# Fitting a minibinder to an ADF-H domain

How do you grip a surface where oily side chains sit among lysines, arginines and acids? A binder must cover the nonpolar parts without stranding charges away from water. That is the problem at this largely helical site on an ADF-H domain-containing protein from Zingiberales.

Target sequence: MAFLRSSSNASSGMGVAEDCRDIFLELQRKKTHRYVIFKIDEKQKQVIVEKTGGATESYDDFLASLPENDCRYAVYDFDFVTEENCQKSKIFFIAWSPSISRIRAKMLYATSKDRFRREMDGVHYEIQATDPSEVDLEILRDRAH

Starting minibinder, 88 residues: SQQEEMLAVLALLERALKTGKKADFMEAADAITDFFTAQEYVEDDIELGFYPIAPGLSELSERVGEPGTEGKRQETLARVKALQKKIQ

This is the structural model for those sequences.
């Protein structure tokens, strides 16, 4: 049962903009996006899509999209080929929280994560990161296999 | 006042830390979110006192009762109680 303690129209907890779910489904099902960057919009009290990355963008392009001094959520579609020559995909949820981010941002992203994750049904792995070394491509590769 | 609102938030968090129920942690997380999104400015005493509590709340919610989390849970509860005393 999908339970929300509150919704954005009930004014409790962090809301989730409608297109967050739609864009995630495009990444998951249509493979048109390599990654999606999400941002909390404090004025609207909801998570919104900030940026999508195309299927041809590199992992370095993804990392460059993460701000040095502010928090984000992200999903990344990690593609690989197994030893049996099978194409596989693993979707990573990344909670990006640089230590130099504002205290308020770190708190809001921490308290909103579980509610937001419930909208991202089908994520395989979660990474909590405070700097790029904690989301290096090898970390994703090791978690996937 | 911000003091009264933060005390209400801390009471919810204290309950969650004592009961270990995910529903209590979710209620506390929503109340924290509501508190900080309703304020353009939070008084320094409250913000700095709360800052050490905020990291890992999601981890504590997922792992309450598991081995290796008791120290973090007790530390967090002690910080909640210390902030309660400071504001009261």
């Amino acid at each position: 049962m999908a339970f929300l303690r509150s919704s954005s129209n009930a004014s409790s907890g962090m809301g989730v903009a409608e297109d967050c779910r739609d864009i995630f489904l495009e990444l998951q099902r249509k493979k048109t996006h390599r990654y999606v960057i999400f941002k909390i919009d404090e004025k609207q009290k909801q998570v919104i899509v900030e940026k999508t990355g195309g299927a041809t963008e590199s992992y370095d392009d993804f990392l460059a999209s993460l701000p040095e001094n502010d928090c984000r959520y992200a999903v990344y579609d990690f593609d690989f080929v197994t030893e049996e020559n099978c194409q596989k995909s693993k979707i990573f949820f990344i909670a990006w929280s640089p230590s130099i981010s504002r205290i308020r941002a770190k708190m809001l992203y921490a308290t909103s994560k579980d509610r937001f994750r419930r909208e991202m049904d089908g994520v395989h792995y979660e990474i909590q990161a405070t700097d790029p070394s904690e989301v290096d491509l090898e970390i994703l590769r090791d978690r996937a296999h | 006042s911000q003091q009264e609102e933060m005390l209400a938030v801390l009471a919810l968090l204290e309950r969650a830390l004592k009961t270990g129920k995910k529903a209590d942690f979710m209620e506390a997380a929503d109340a924290i979110t509501d508190f900080f999104t309703a304020q353009e400015y939070v008084e320094d005493d409250i913000e700095l006192g709360f800052y050490p509590i905020a990291p890992g709340l999601s981890e504590l919610s997922e792992r309450v009762g598991e081995p290796g989390t008791e120290g973090k849970r007790q530390e967090t509860l002690a910080r909640v109680k210390a902030l309660q005393k400071k504001i009261q």

All structures and binding changes here are computed, not measured. Each candidate is compared with the current lead, initially the starting design, and mutations always belong to the binder.

## S58A

Problem: True or false: S58A would favor binding.

Solution: False; predicted binding falls sharply. S58, in the binder's third helix, only grazes target A110, K113 and D114, yet with alanine the binder cannot be placed reliably. The hydroxyl may matter, though such light contacts do not explain the loss.

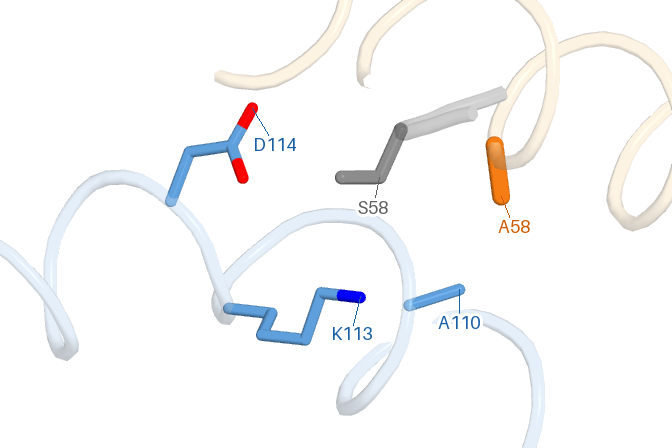
S58A overlaid on the earlier pose near target A110, K113 and D114, with the old side chain gray, the new orange and target residues blue. In every panel, a dashed line is a polar contact in that particular model; the text follows the consensus of the predictions, so the two can differ.

## A54K

Problem: Does A54K increase binding, decrease it or leave it unchanged?

Solution: Predicted binding decreases greatly. A54, also in helix 3, rests against target M107, and lysine leaves no dependable binding arrangement. A long, charged side chain probably suits this nonpolar spot poorly.

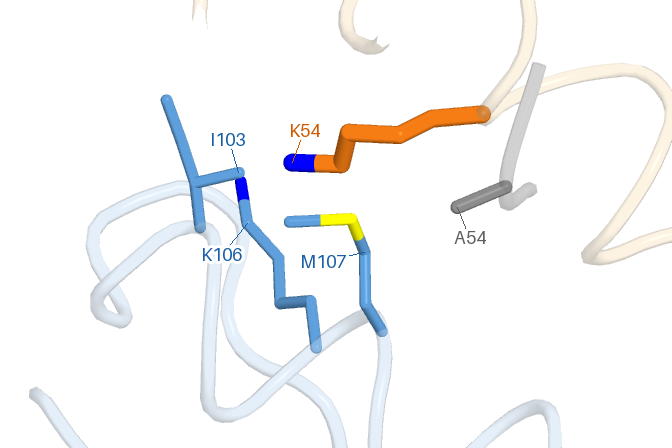
A54K overlaid on the earlier pose near target I103, K106 and M107.

## M26R

Problem: If the binder carried M26R, would binding get stronger?

Solution: Yes, it is predicted to strengthen. In helix 2, methionine only brushes target D114 and R118. Arginine forms a salt bridge with D114 and lies against R118, plausibly gaining more than the neighboring positive charge costs. M26R is carried forward.

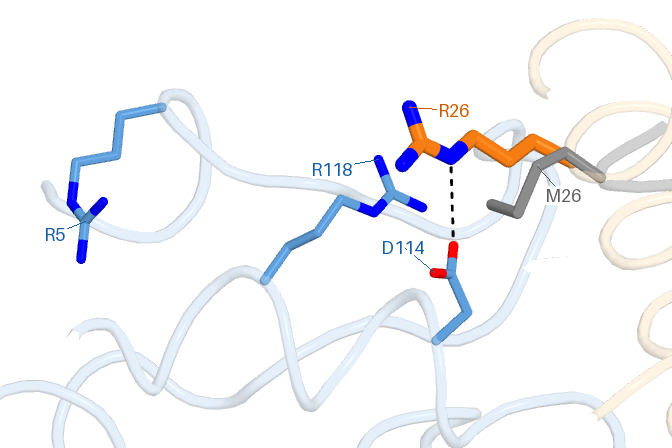
M26R with target R5, D114 and R118.

## T37F

Problem: Is the binder improved by T37F?

Solution: It appears not; modelled binding worsens greatly. T37 in helix 2 contacts target K45 and L108. Phenylalanine also reaches target M14, I40 and E42, but binder D30 and D34 lose contacts with the target's S12–G13 loop. The ring may be unseating its neighbors.

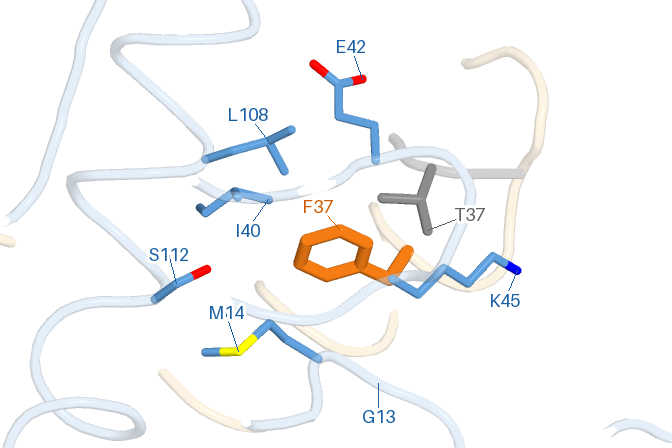
T37F with target M14, I40, E42, K45 and L108.

## L13S, A29M and Q39E

Problem: True or false: L13S, A29M and Q39E together would favor binding.

Solution: True, by prediction. In helix 2, M29 settles against target T111, which alanine hardly reaches. Binder position 13 in helix 1 has no lasting target contact either way, while loop position 39 loses its backbone hydrogen bond to target R104. Fuller packing may help, but no mutation can take sole credit. All three are kept.

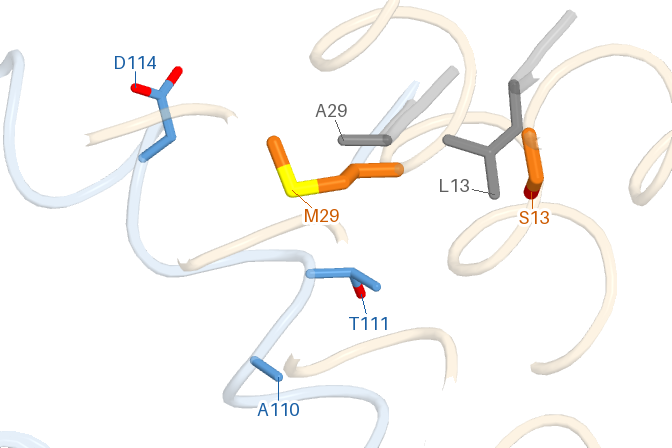
A29M and L13S with target A110, T111 and D114.

## F36D

Problem: Is binding increased, decreased or unchanged by F36D?

Solution: Greatly decreased, in the prediction. F36 in helix 2 lies against target M107 and makes a backbone hydrogen bond to target R104. Aspartate forms a salt bridge with that arginine, but the binder shifts and loses packing at R26 and D30. A charge pair seems a poor substitute for the ring.

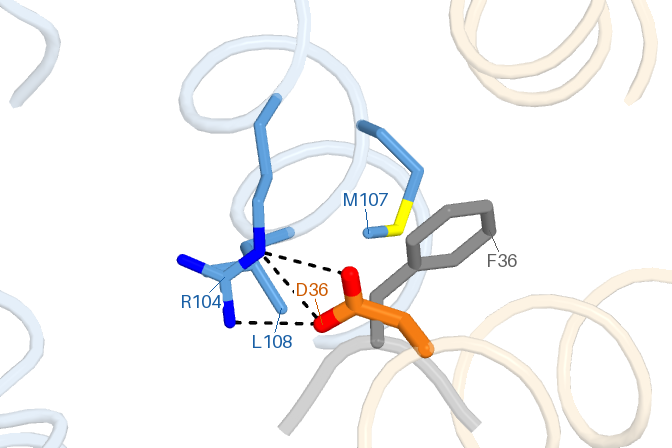
F36D with target R104, M107 and L108.

## R15K, R26M and E62S

Problem: With R15K, R26M and E62S, would binding strengthen?

Solution: No, predicted binding stays about the same. Binder positions 26 and 62 give up salt bridges to target D114 and K113, respectively, while position 15 stays off the interface. M26 contacts target D114 and R115, and binder S61 gains a hydrogen bond to D114, perhaps compensating. The current lead stays.

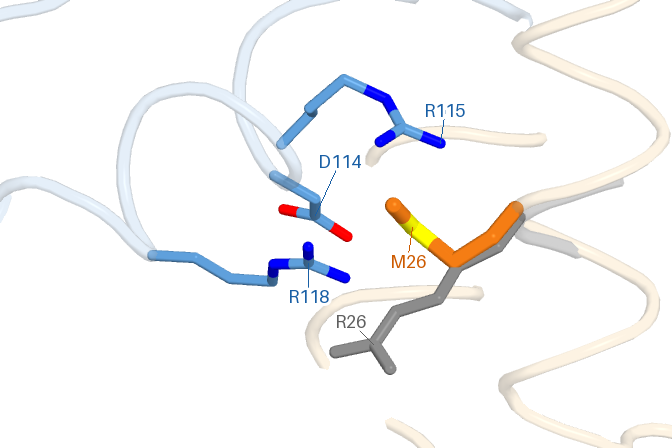
R26M with target D114, R115 and R118.

## D30L, T33E and F36L

Problem: Do D30L, T33E and F36L improve the binder?

Solution: Apparently not; computed binding is much worse. Along helix 2, the salt bridge to target R115 passes from position 30 to E33, threonine's hydrogen bond to target T111 disappears, and L36 adds contact with target L108. Binder R26 also loses its bridge to target D114. The blame cannot be apportioned from this candidate alone.

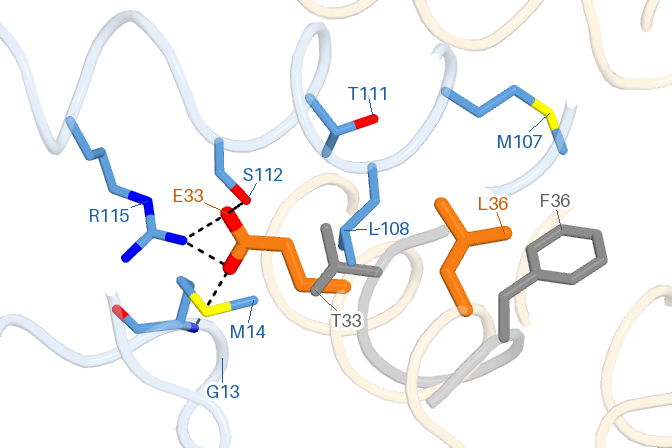
T33E and F36L with target M14, M107, L108, T111, S112 and R115.

## F36L

Problem: True or false: F36L alone would favor binding.

Solution: False; it is predicted to disfavor binding strongly. Leucine retains contact with target M107 and adds packing against R104 and L108, but the binder shifts and its R26 loses the bridge to target D114. Phenylalanine's shape may matter as well as its oiliness.

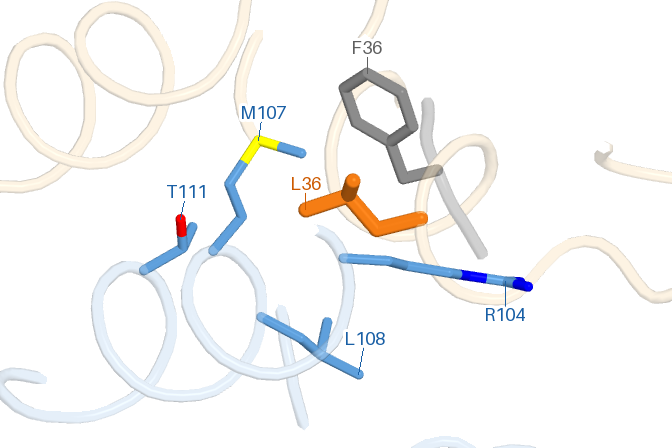
F36L with target R104, M107, L108 and T111.

## R26Y

Problem: Does R26Y raise binding, lower it or leave it unchanged?

Solution: It lowers predicted binding. Tyrosine still lies against target D114 and R118 and hydrogen-bonds to the latter, but cannot replace the salt bridge to D114. Binder Y51 also loses its hydrogen bond to target K106. Either loss could contribute.

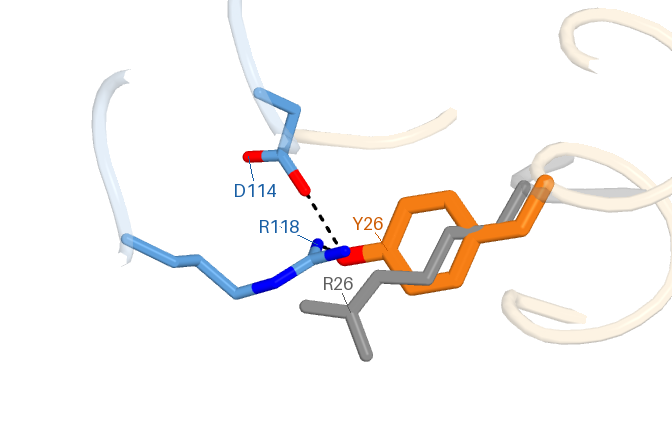
R26Y with target D114 and R118.

## E62W

Problem: Would a binder carrying E62W hold more tightly?

Solution: No, binding is expected to weaken. E62 in helix 3 pairs with target K113, although target E126 brings a like charge nearby. Tryptophan instead leans on target D114 and R117, and binder R26 loses packing against D114. The bulky ring may disturb that neighboring contact.

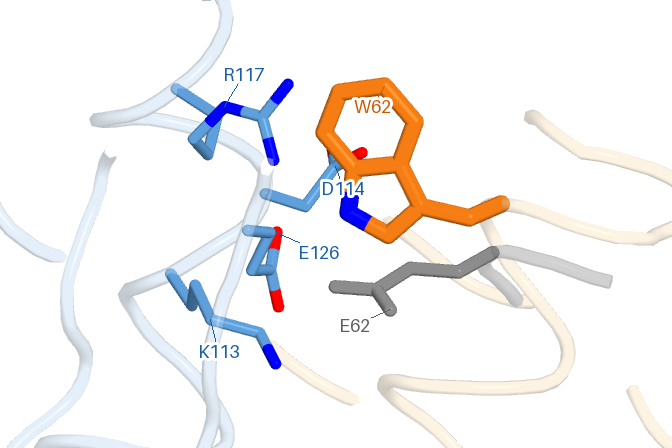
E62W with target K113, D114, R117 and E126.

## S58L

Problem: Is S58L an improvement?

Solution: It appears not; predicted binding drops steeply. In the current lead, S58 nestles against target A110 and hydrogen-bonds to its backbone. Leucine, like alanine, yields no trustworthy complex, suggesting that this position needs serine's small, polar side chain.

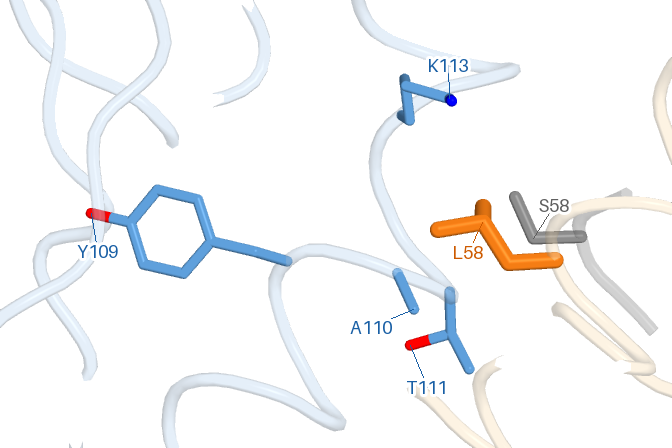
S58L overlaid on the earlier pose near target Y109, A110, T111 and K113.

## E40P

Problem: True or false: E40P would favor binding.

Solution: True; predicted binding improves. The loop glutamate has no persistent target contact, and proline only skims target R104. Nearby, however, binder F36 gains packing and E39 a backbone hydrogen bond with R104, while T37 regains target K45. Proline may steady the loop, outweighing a lost hydrogen bond between binder Y51 and target K106. E40P joins the current lead.

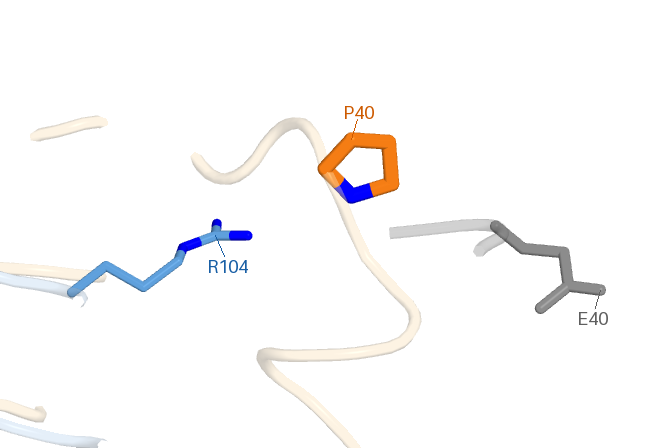
E40P near target R104, with the old binder overlaid on the new pose.

## F36R, T37Y and A54F

Problem: Is binding increased, decreased or unchanged by F36R, T37Y and A54F?

Solution: Predicted binding is sharply decreased. The original residues cover target K45, R104, M107 and L108, and the candidate finds no reliable placement. Crowding, or added positive charge near target R104, could be responsible.

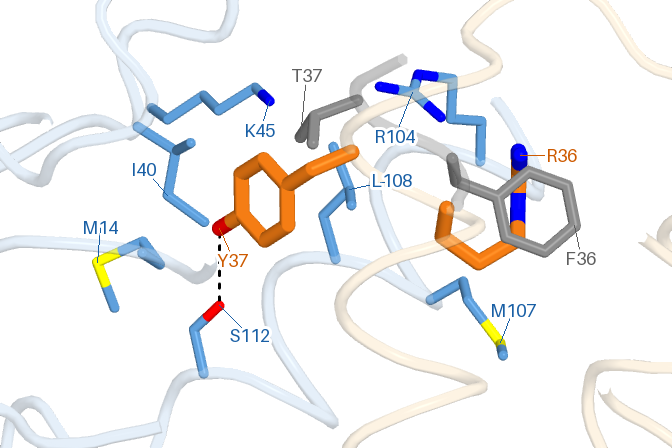
T37Y and F36R with target K45, R104, M107 and L108.

## D34L, F36Y and Y51H

Problem: Would D34L, F36Y and Y51H strengthen binding?

Solution: No, modelled binding weakens greatly. Leucine forfeits D34's hydrogen bonds to target S12 and G13 and its salt bridge to target K45. Y36 preserves phenylalanine's contacts, while H51 in helix 3 loses target M107. The lost polar network is a plausible cause, though it is not tested separately.

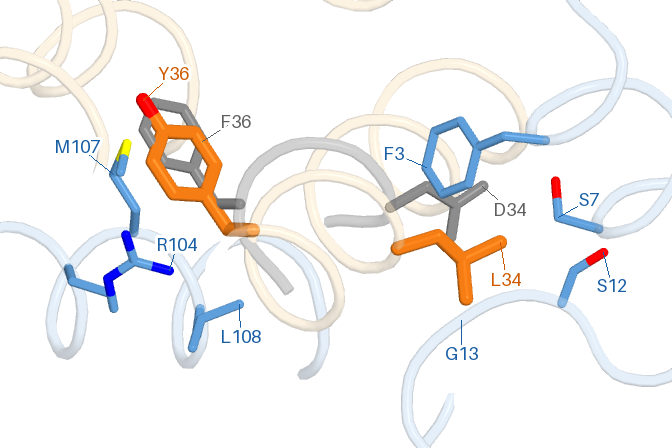
D34L and F36Y with target S7, S12, G13, R104 and M107.

## I32Y, E47Y and Y51W

Problem: Is the binder improved by I32Y, E47Y and Y51W?

Solution: Seemingly not; predicted binding is much poorer. Y32 keeps contact with target T111, but Y47 loses glutamate's salt bridge to target R104, and W51 loses target K106. Binder F50 also parts from target M107. Together, the larger side chains may spoil the fit.

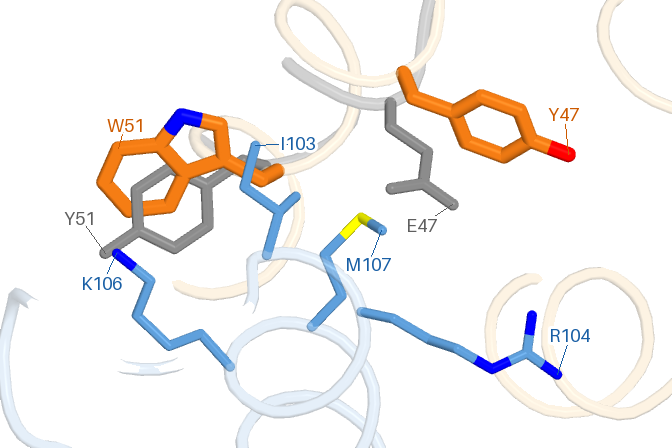
Y51W and E47Y with target I103, R104, K106 and M107.

## R26D, E39N and P55I

Problem: True or false: R26D, E39N and P55I would favor binding.

Solution: False; computed binding is essentially unaffected. D26 pairs with target R118 instead of D114, and binder K22 takes over the D114 bridge, possibly offsetting the reversal. N39 keeps the backbone hydrogen bond to target R104, while I55 touches target A110 more lightly than proline does. None is kept.

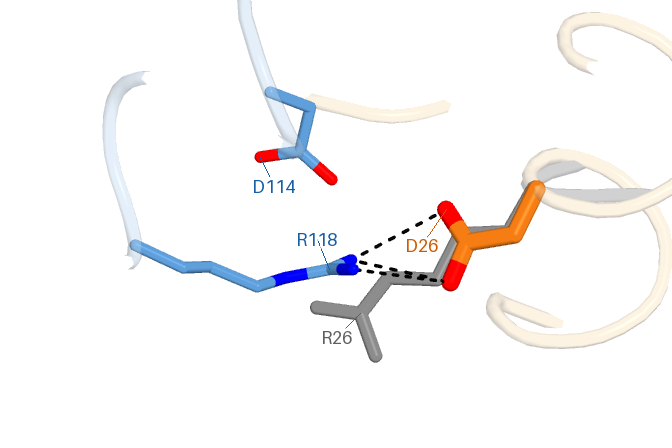
R26D with target D114 and R118.

## E39Q

Problem: Does E39Q increase binding, decrease it or leave it unchanged?

Solution: Predicted binding is about unchanged. Both residues make a backbone hydrogen bond to target R104, so side-chain charge seems unimportant here. The current lead keeps E39.

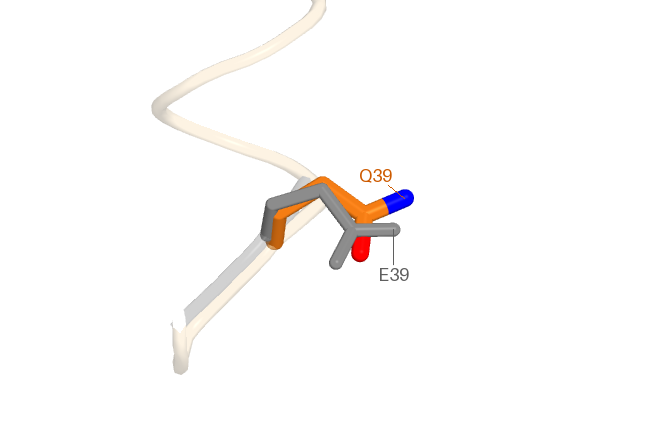
E39Q, with no target residue close enough to draw.

## E47R, A54Q and E62V

Problem: If the binder carried E47R, A54Q and E62V, would binding strengthen?

Solution: No, it is predicted to weaken drastically. These helix 3 mutations remove the acidic partners of target R104 and K113 and put a larger, polar group beside target M107. No credible complex emerges, and the individual effects cannot be separated.

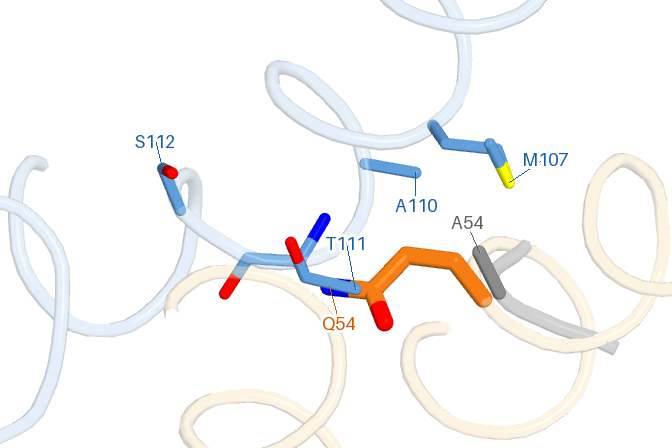
A54Q overlaid on the earlier pose near target M107, A110, T111 and S112.

## What this target wants

The best design carries L13S, M26R, A29M, Q39E and E40P. It has a confidently modelled interface and is predicted to bind far better than the start.

Final sequence: SQQEEMLAVLALSERALKTGKKADFREAMDAITDFFTAEPYVEDDIELGFYPIAPGLSELSERVGEPGTEGKRQETLARVKALQKKIQ

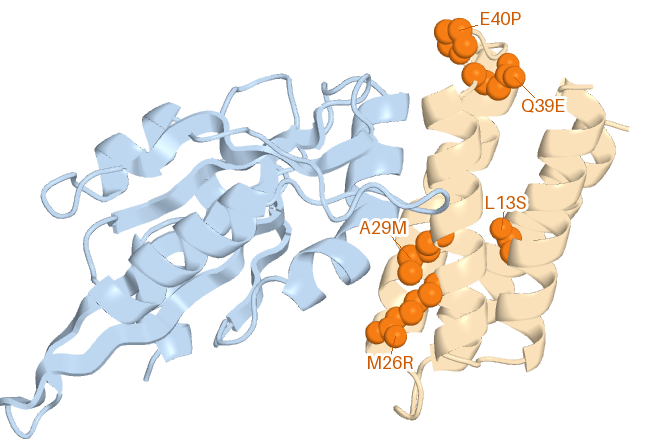
The final complex, with the target pale blue, the binder pale orange and side chains changed from the start as orange spheres.

The predictions favor close nonpolar packing around target M107, supplied by binder F36, F50, Y51 and a small A54. Binder M29, I32 and T33 meet target T111, a compact T37 fits beside target K45 and L108, and S58 hydrogen-bonds to the backbone of target A110. Proline is favored at binder loop position 40, while position 39 tolerates glutamate or glutamine.

Around that core, the favored design pairs binder acids D30, D34, E47 and E62 with target R115, K45, R104 and K113, respectively. Arginine at binder position 26 suits target D114, although positions 26 and 62 can change without predicted loss in some combinations.

The predictions argue against aspartate or leucine at binder position 36, alanine or leucine at 58, lysine at 54, and large rings at 26, 37 or 62. Extra local contacts seem to be worth little when they come at the expense of the surrounding fit.